Fitting a minibinder to a tyrosine recombinase domain

The target was a Tyr recombinase domain-containing protein from Eubacteriales. Its site posed a mixed chemical problem: strands and loops present greasy side chains beside charged arginines and exposed backbone, so a binder has to cover nonpolar surface while giving polar groups suitable partners. The starting design was a 68-residue minibinder with three helices.

Target sequence: MKLPNGYGSVTKLSGNRRKPYLARVTLGWITDEQTGKTVQNRVPLGTFKTKKEALQALAEYGANPYDIQNAAMTLAELYDKWTAAYFPTLESESSCRTIKSAWSYCHAIAGMRVKDLRARHIKGIMEDGYIIPSRGANKGEKVLASAGTKSRIKSMFNLMLDYALEYELVDKNYSRTFELSDDIIKEKEEAKRGHIIFQDSEMQTLWENVGKIRFVDWVLIQCYMGWRPQELAILELEDVHLEERYIVGGMKTQAGRHRMVPIHPKIFDLVKKNYDYALELGSHRLFNDPDSPKGGMAITYDKYAGRFDKVITALKLRDDHRPHDPRMTFITMAKKAEVDEYTIKKLVGHRITDITEAAYTDRDLEWLRAELEKIP

Starting binder: MTYFDLTQSEQFHYVLASNDYFDEIARLEADPEQTRRLTRRYLRRLRRAGRLRVARVFRAMADALLAD

The predicted pose of the binder on its target:
């Protein structure tokens, strides 16, 4: 039976075939722009065991005309479409890198059709997905996803399949049909406790070498002000207020954007030295790497991370220190000095969710300074 | 690689080849062996015309639909 014009046809294929009934749907006409020739756009919907099944497929297509072109979409194609729409909405490059990193573990299923994706495939890629690093201790070896990475993979699929659901590319978001296992949650929490503060002996080593080893002063400034390494790297000279003893900075987070942080007395001379150096250079940045290709001006986060690693190595500190550790050291020192907990949140740019506490901690500079100077 | 990865010109040539392929299968009443021979012939024609991306998509389609 032939359906009305604009629907399609069922053709029985000759010979002994398991699925002899070919259904094709007609999607109109396609034109060669070079020659002006046109042909009917006849898309093979599939082959079927019975004529009834083929006719049912054509009828189902008529109810959902976009399903056929989307039926072949791969997970990699969905990722490309989703990220093209999603990445411009993100405020930070770090958020984009997190998603790209999670995706890099998923190559084994990247060619899979989106419509065939199920919870078991997502769970499987969380457990068996890997990368092969190009540098570091595991260079050239398969590295499975950590608990944190497994969590990020699932989060990526939650979002990507929400997009697919919105555009009717799938009927269900199978990533949202299961929760992280208790083992993953426990391992993830244990990994969070792996942030390592500078112990008192390491702080002493830093102080003993300030002025002797380059960039030790930057690490100490970070320890006593609590900046994220990304925030430290971008501090602008015009936002340094030496007479009033504070710096304005922060990332594009809502809570931490353009926050005032008092300059602790112990590191004031270190900040002033960097300020005076920046003036001599004519730099707009507080921190200037002499090896910067921009005339020795400024530093990027990636360059600071490298300089941080060189300080760790040169001073023979714990080799697993990371560029965020000075900020954790600041928080720990502040807690030990009994700095007000909500003041700590304001100084480090954390969100304050209690509206009464938010109003209470909206203090002037002198109150922030009095609290911060409790740190010995 | 899928049909959606093809340019408009490549999509035209894919559709032209696919239409002719299934029409010829029907006209010749081709059994599975004759169908495999037709598939190889259509792939050869596409490759000789320099339409390597179209040939990849065409092969994937033919394998998916007729591999039973």
């Amino acid at each position: 039976m032939k359906l009305p014009n604009g629907y399609g046809s069922v053709t029985k294929l000759s010979g002994n075939r398991r699925k002899p009934y070919l259904a094709r749907v007609t999607l109109g006409w396609i034109t060669d722009e070079q020659t002006g020739k046109t042909v009917q756009n006849r898309v093979p919907l599939g082959t079927f065991k019975t004529k009834k099944e083929a006719l049912q497929a054509l009828a189902e297509y008529g109810a959902n005309p976009y399903d056929i072109q989307n039926a072949a979409m791969t997970l990699a194609e969905l990722y490309d479409k989703w990220t093209a729409a999603y990445f411009p909405t993100l405020e930070s490059e770090s958020s984009c890198r997190t998603i790209k990193s999670a995706w890099s573990y998923c190559h084994a299923i990247a060619g899979m059709r989106v419509k065939d994706l199920r919870a078991r495939h997502i769970k499987g890629i969380m457990e068996d997905g890997y990368i092969i690093p190009s540098r570091g201790a595991n260079k050239g070896e398969k590295v499975l996803a950590s608990a944190g990475t497994k969590s990020r993979i699932k989060s990526m699929f939650n979002l990507m399949l929400d997009y697919a659901l919105e555009y009717e590319l799938v009927d269900k978001n199978y990533s949202r049909t299961f929760e992280l296992s208790d083992d993953i949650i426990k391992e993830k929490e244990e990994a969070k406790r792996g942030h390592i503060i500078f112990q008192d002996s390491e702080m002493q080593t830093l102080w003993e070498n300030v002025g002797k080893i380059r960039f030790v002063d930057w690490v100490l400034i970070q320890c006593y002000m609590g900046w994220r390494p990304q925030e430290l790297a971008i501090l602008e000279l015009e936002d340094v207020h030496l007479e009033e003893r504070y710096i304005v900075g922060g990332m594009k987070t809502q809570a931490g954007r353009h926050r005032m942080v008092p300059i602790h007395p112990k590191i004031f001379d270190l900040v002033k030295k960097n300020y005076d150096y920046a003036l001599e250079l004519g730099s707009h940045r507080l921190f200037n790497d002499p090896d910067s290709p921009k005339g020795g001006m400024a530093i990027t986060y990636d360059k600071y991370a490298g300089r941080f690693d060189k300080v760790i190595t040169a001073l023979k500190l714990r080799d697993d220190h990371r560029p965020h550790d000075p900020r954790m050291t600041f928080i720990t020192m502040a807690k030990k000095a009994e700095v007000d907990e909500y003041t700590i949140k304001k100084l480090v740019g954390h969100r304050i969710t209690d509206i009464t506490e938010a109003a209470y901690t909206d203090r002037d500079l002198e109150w922030l300074r009095a609290e911060l100077e409790k740190i010995p | 690689m899928t049909y959606f990865d093809l340019t408009q010109s490549e999509q035209f040539h894919y559709v032209l080849a696919s239409n002719d392929y299934f029409d010829e299968i029907a006209r010749l009443e081709a059994d599975p062996e004759q169908t495999r021979r037709l598939t190889r012939r259509y792939l050869r024609r596409l490759r000789r015309a320099g339409r390597l991306r179209v040939a990849r998509v065409f092969r994937a389609m033919a394998d998916a639909l007729l591999a039973d």

Every structure and binding outcome here was predicted by computer, not measured. Each mutant was made from the best design so far, called the current lead, and compared with it. All mutations were in the binder, and residues of the target are labelled as such.

1. The first mutation was D to S at position 5, a loop residue with no steady target contact. Predicted affinity was essentially unchanged, and the starting design remained the current lead. Serine found no partner either, suggesting that the charge here mattered little.

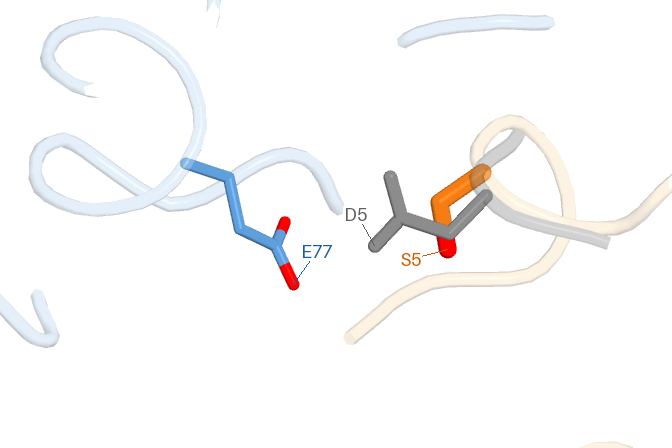
D to S at position 5 near target E77, with the old side chain gray, the new one orange and target residues blue, as in all close-ups. Only one of the repeated predictions is pictured each time, with dashes for its possible hydrogen bonds; some don't hold up in repeat predictions, and the text doesn't count them.

2. This mutant combined Q to S at position 8 with L to N at position 65. In helix 1, Q8 had hydrogen-bonded to the backbone of target T31 and touched target E33. In helix 3, L65 had packed against target P44 and G46, with a backbone hydrogen bond to target T47. The pair was expected to hurt and was dropped. S8 only grazed target I30, while N65 added a hydrogen bond to target T47 but left P44. Either the shorter reach or the lost nonpolar cover could have been responsible.

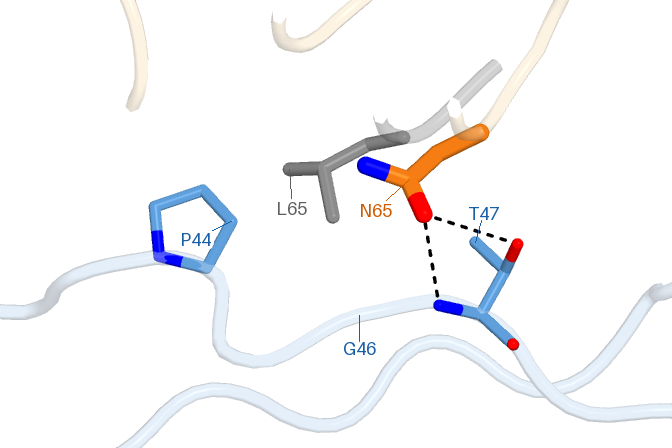
L to N at position 65, with target P44, G46 and T47.

3. Next came F to H at position 12, where the helix 1 phenyl ring lay against target I30, T31, D32, K37, T38 and V39. Predicted affinity fell sharply, and the model could not place the mutant reliably. Histidine, smaller and more polar, was probably a poor cover for this broad patch.

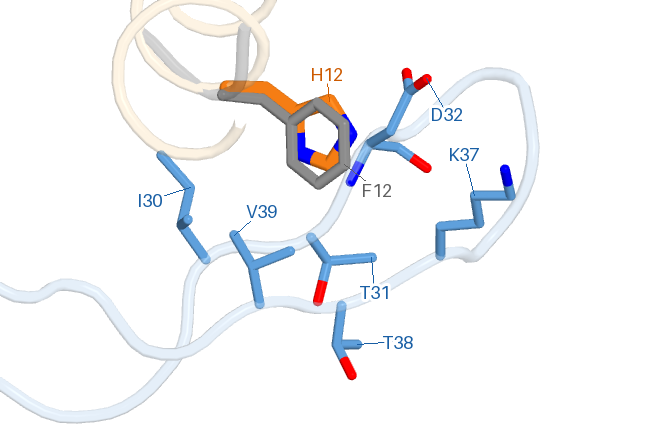
F to H at position 12, overlaid on the earlier pose, with target I30 to D32 and K37 to V39.

4. D to T at position 68 altered the binder's terminal residue, which rested against target R18. The mutation was expected to hurt. Threonine hardly reached the arginine, and although binder Y3 and F4 gained contacts, Q8, F12 and L65 each lost one. Removing a negative side chain beside a positive one plausibly weakened this end of the interface.

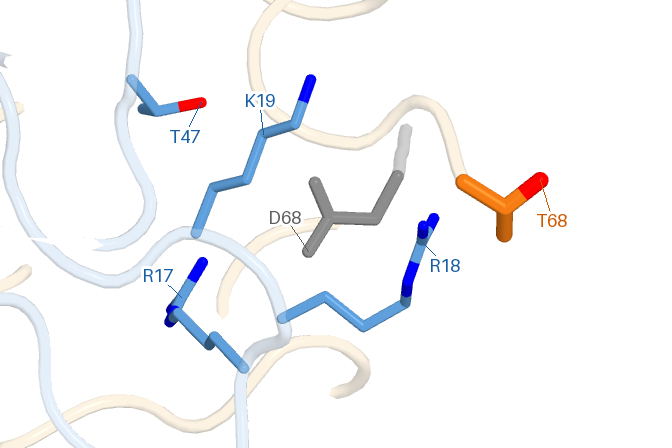
D to T at position 68, with target R17, R18, K19 and T47.

5. E to Q at position 29 was paired with P to Y at position 32. The backbone of loop residue E29 had hydrogen-bonded to target S14, and P32, in helix 2, had packed against target R17. Predicted affinity fell steeply, leaving no dependable binding arrangement. Exchanging a compact, rigid proline for a bulky tyrosine may have disturbed the fit, though the mutations were not separated.

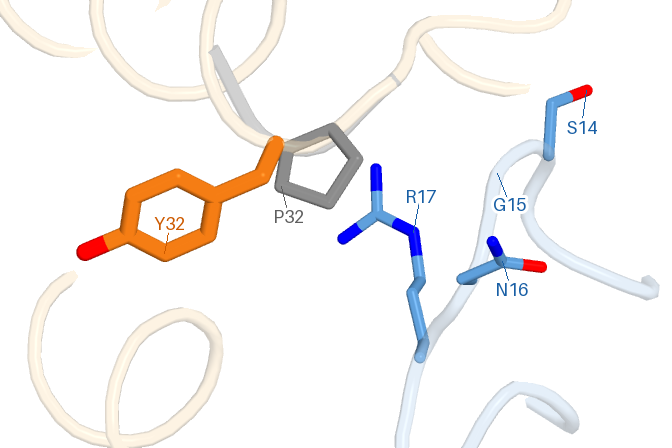
P to Y at position 32, overlaid on the earlier pose, with target S14, G15, N16 and R17.

6. Two helix 1 mutations came together: F to I at position 12 and D to Y at position 23. F12 had covered the patch around target I30 and V39, and D23 had formed salt bridges with target R24 and R42. These were expected to hurt badly, and no credible complex emerged. Isoleucine lacks a flat ring and tyrosine lacks a charge, so either could have done the damage.

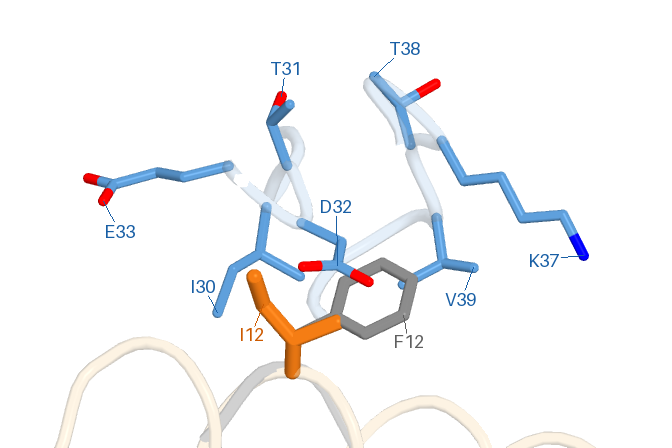
F to I at position 12, overlaid on the earlier pose, with target I30 to E33 and K37 to V39.

7. This mutant carried T to A at position 2 and N to D at position 19. Loop residue T2 had touched target E77, while N19, in helix 1, had hydrogen-bonded to the backbone of target Q40 and leaned on target R42. A large fall in predicted affinity followed, with the binder's placement uncertain. Aspartate cannot donate a hydrogen bond as asparagine does, which offered one possible explanation.

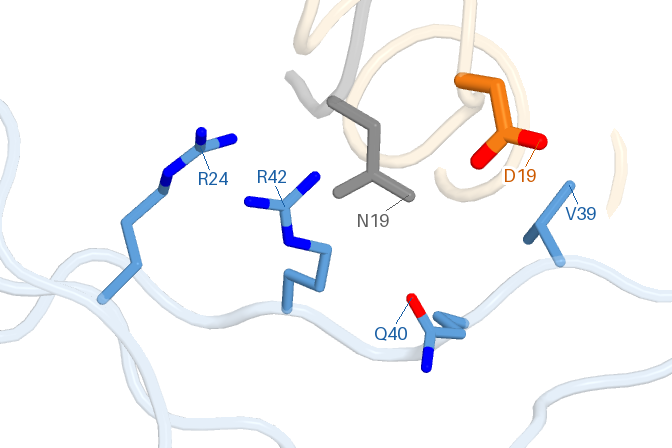
N to D at position 19, overlaid on the earlier pose, with target R24, V39, Q40 and R42.

8. T to N at position 2 accompanied M to S at position 61. The old residues had touched target E77 and, from helix 3, target P44, respectively. Predicted affinity fell. N2 had no lasting partner and S61 scarcely reached the proline, so lost packing at either position may have contributed.

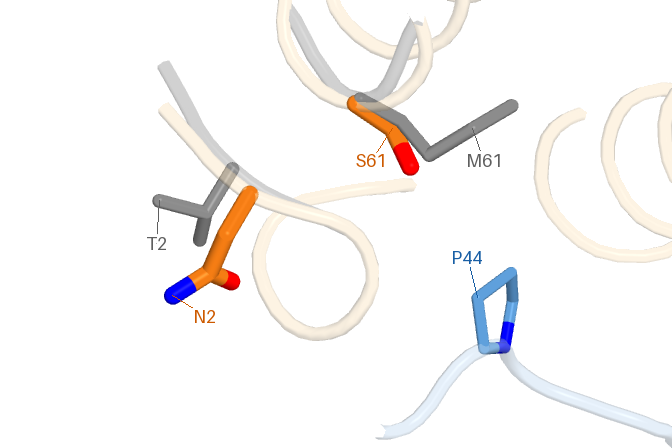
T to N at position 2 and M to S at position 61, with target P44 and the old binder overlaid on the new pose.

9. F to W at position 4 enlarged a loop residue that lay against target Q69. This was expected to hurt, so the starting design was still the current lead. Tryptophan held no steady contact, the binder shifted, and its L65 came away from target P44, G46 and T47. The larger ring apparently could not be accommodated in the original arrangement.

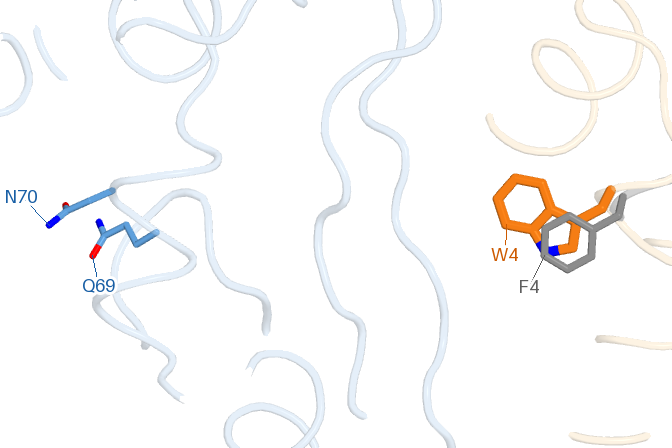
F to W at position 4, with target Q69 and N70.

10. L to K at position 16 was combined with L to I at position 65. L16, in helix 1, had only brushed target V39, while L65 had sat on target P44 and G46 and bonded to the T47 backbone. Predicted affinity rose, and this mutant became the current lead. Both new residues kept much the same contacts, but the binder shifted and its F22 left target R24. The contacts did not explain the gain.

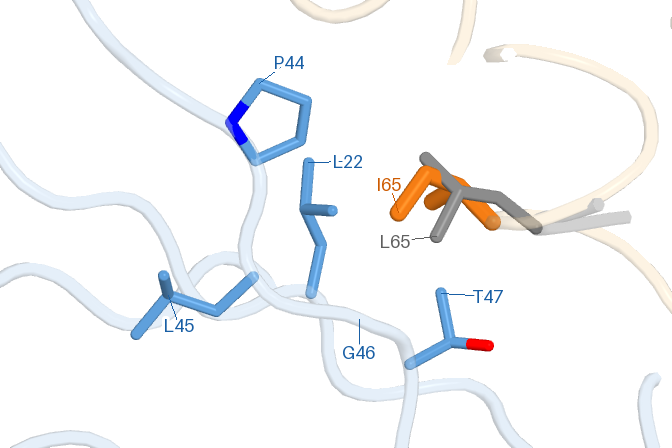
L to I at position 65, with target L22 and P44 to T47, and the old binder overlaid on the new pose.

11. The next mutant joined E to Q at position 29 with L to F at position 66. E29 now barely met target S14, and L66, in helix 3, grazed target L13 and T47. The combination was expected to help, and both mutations were carried forward. Q29 remained peripheral, but F66 packed against target L13 and the backbone of binder D31 gained a hydrogen bond to target R17. Better nonpolar cover was a plausible reason, though neither mutation was tested alone. The result also cast suspicion on the tyrosine in mutant 5.

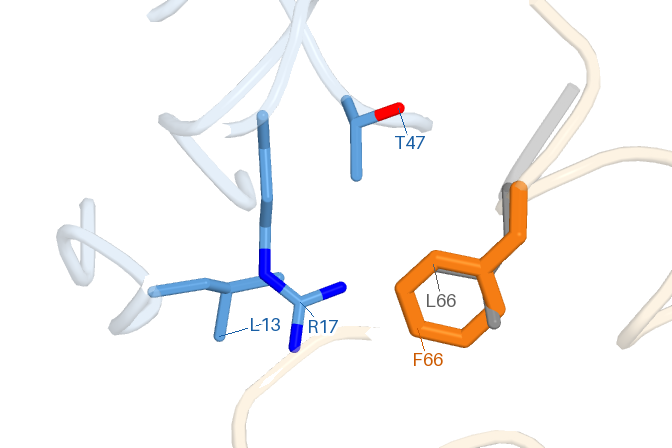
L to F at position 66, with target L13, R17 and T47.

12. D to N at position 31 came with I to E at position 65. Loop residue D31 had its backbone bond to target R17, and I65 lay on target P44 and G46, bonded to T47. Predicted affinity fell a long way. N31 and E65 added hydrogen bonds to target S14 and T47, respectively, and helix 1 gained contacts. However, binder K16 left target V39, and both E65 and M61 left target P44. As in mutant 2, extra hydrogen bonding seemed a poor trade for covering that proline.

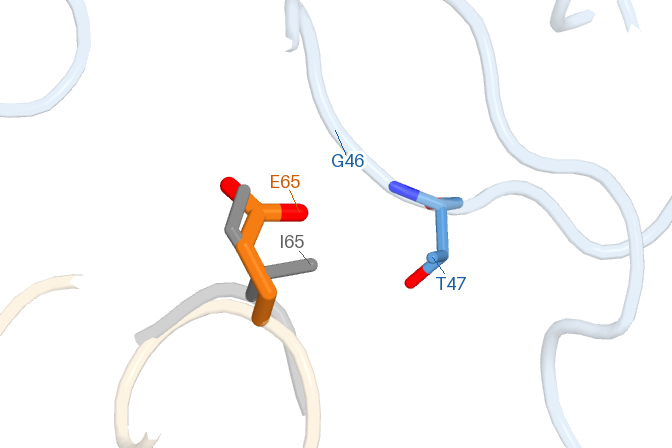
I to E at position 65, with target G46 and T47, and the old binder overlaid on the new pose.

13. N to D at position 19 was tried with Q to M at position 29. N19 had bonded to the backbone of target Q40 and touched target R42, whereas Q29 only skimmed target S14. The pair was expected to hurt severely, and the model settled on no trustworthy complex. Being shared with mutant 7, D19 was the likelier cause, although it was never isolated.

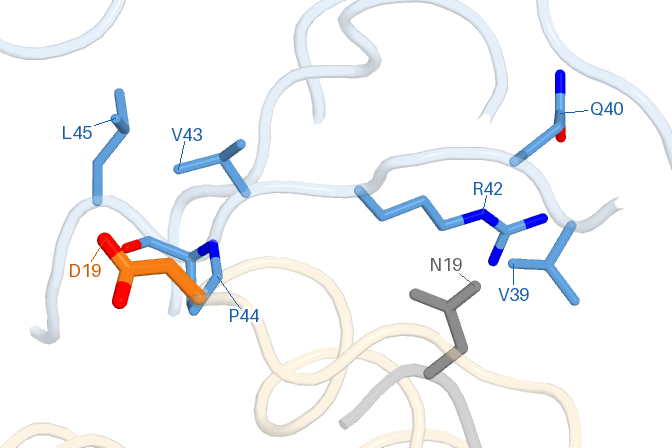
N to D at position 19, overlaid on the earlier pose, with target V39, Q40 and R42 to L45.

14. V to S at position 15 was paired with L to I at position 38. V15, in helix 1, had nestled against target I30, V39 and N41, while L38, in helix 2, had no steady target contact. Predicted affinity fell. Serine made only glancing contacts, I38 stayed out of the interface, and binder K16 and D31 lost their holds on target V39 and R17. A small polar residue probably left the nonpolar patch underfilled.

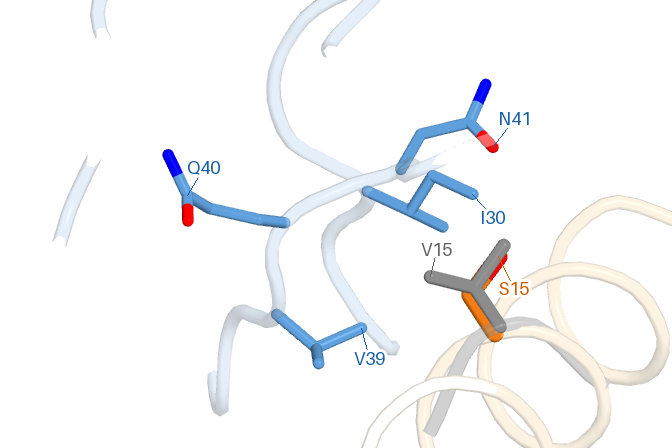
V to S at position 15, with target I30, V39, Q40 and N41, and the old binder overlaid on the new pose.

15. V to Y at position 15 placed a ring where valine had met target I30, V39 and N41. Predicted affinity held about level, and the current lead kept its valine. Tyrosine packed against target I30 and N41 and hydrogen-bonded to the latter, while new contacts formed with target T11, K12 and L13. Both Y15 and binder K16 lost contact with target V39, so gains and losses may have cancelled.

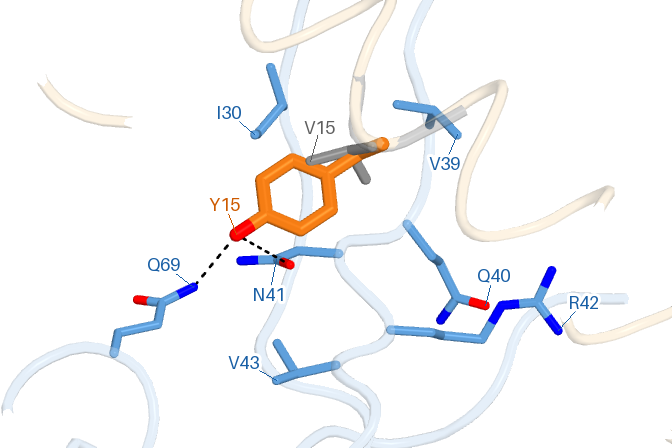
V to Y at position 15, with target I30, V39 to V43 and Q69, and the old binder overlaid on the new pose.

16. A to I at position 26 enlarged a helix 1 residue that had no steady target contact. Predicted affinity rose, and the mutation was kept. Isoleucine packed against target T11, probably filling space that alanine was too short to reach.

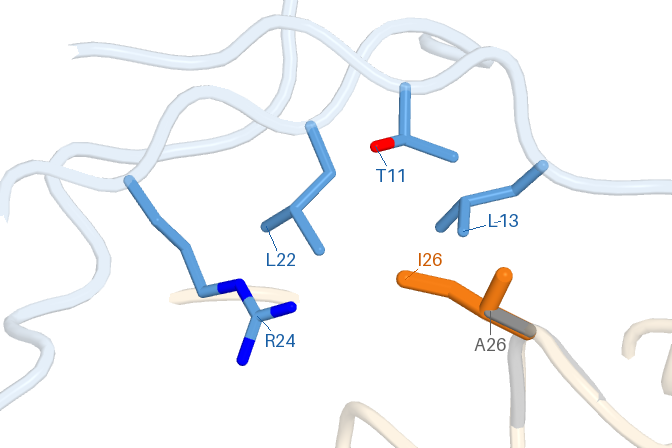
A to I at position 26, with target T11, L13, L22 and R24, and the old binder overlaid on the new pose.

That mutant was the best design overall, carrying K16, I26, Q29, I65 and F66. Its predicted affinity was far above that of the start, and its interface was modelled with confidence.

Final binder: MTYFDLTQSEQFHYVKASNDYFDEIIRLQADPEQTRRLTRRYLRRLRRAGRLRVARVFRAMADAIFAD

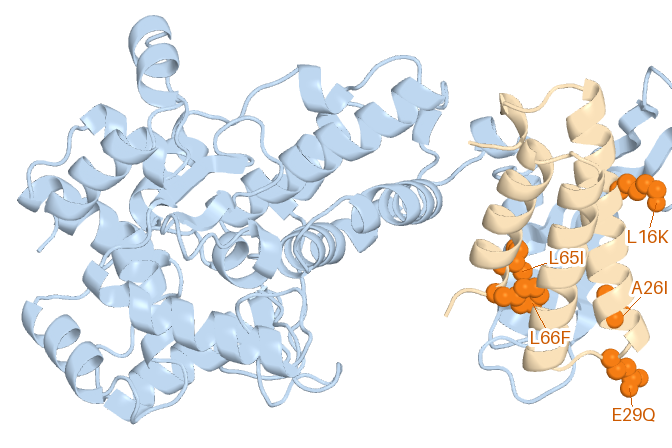
The whole final complex, with the target pale blue, the binder pale orange and side chains that differ from the start as orange spheres.

For this target, the predictions favored a helix 1 with phenylalanine at 12 and valine or tyrosine at 15 beside target I30, plus isoleucine at 26 against target T11. In helix 3, they favored nonpolar residues at 61 and 65 over target P44 and phenylalanine at 66 against target L13. The favored designs also kept binder F4 by target Q69, P32 by target R17, the amides Q8 and N19 bonded to target backbone, and the acids D23 and D68 facing target arginines. Much of this evidence came from paired mutations. With that caution, the predictions argued against replacing F12, enlarging F4 or P32, putting aspartate at 19, removing those acids, or trading nonpolar packing for extra hydrogen bonds.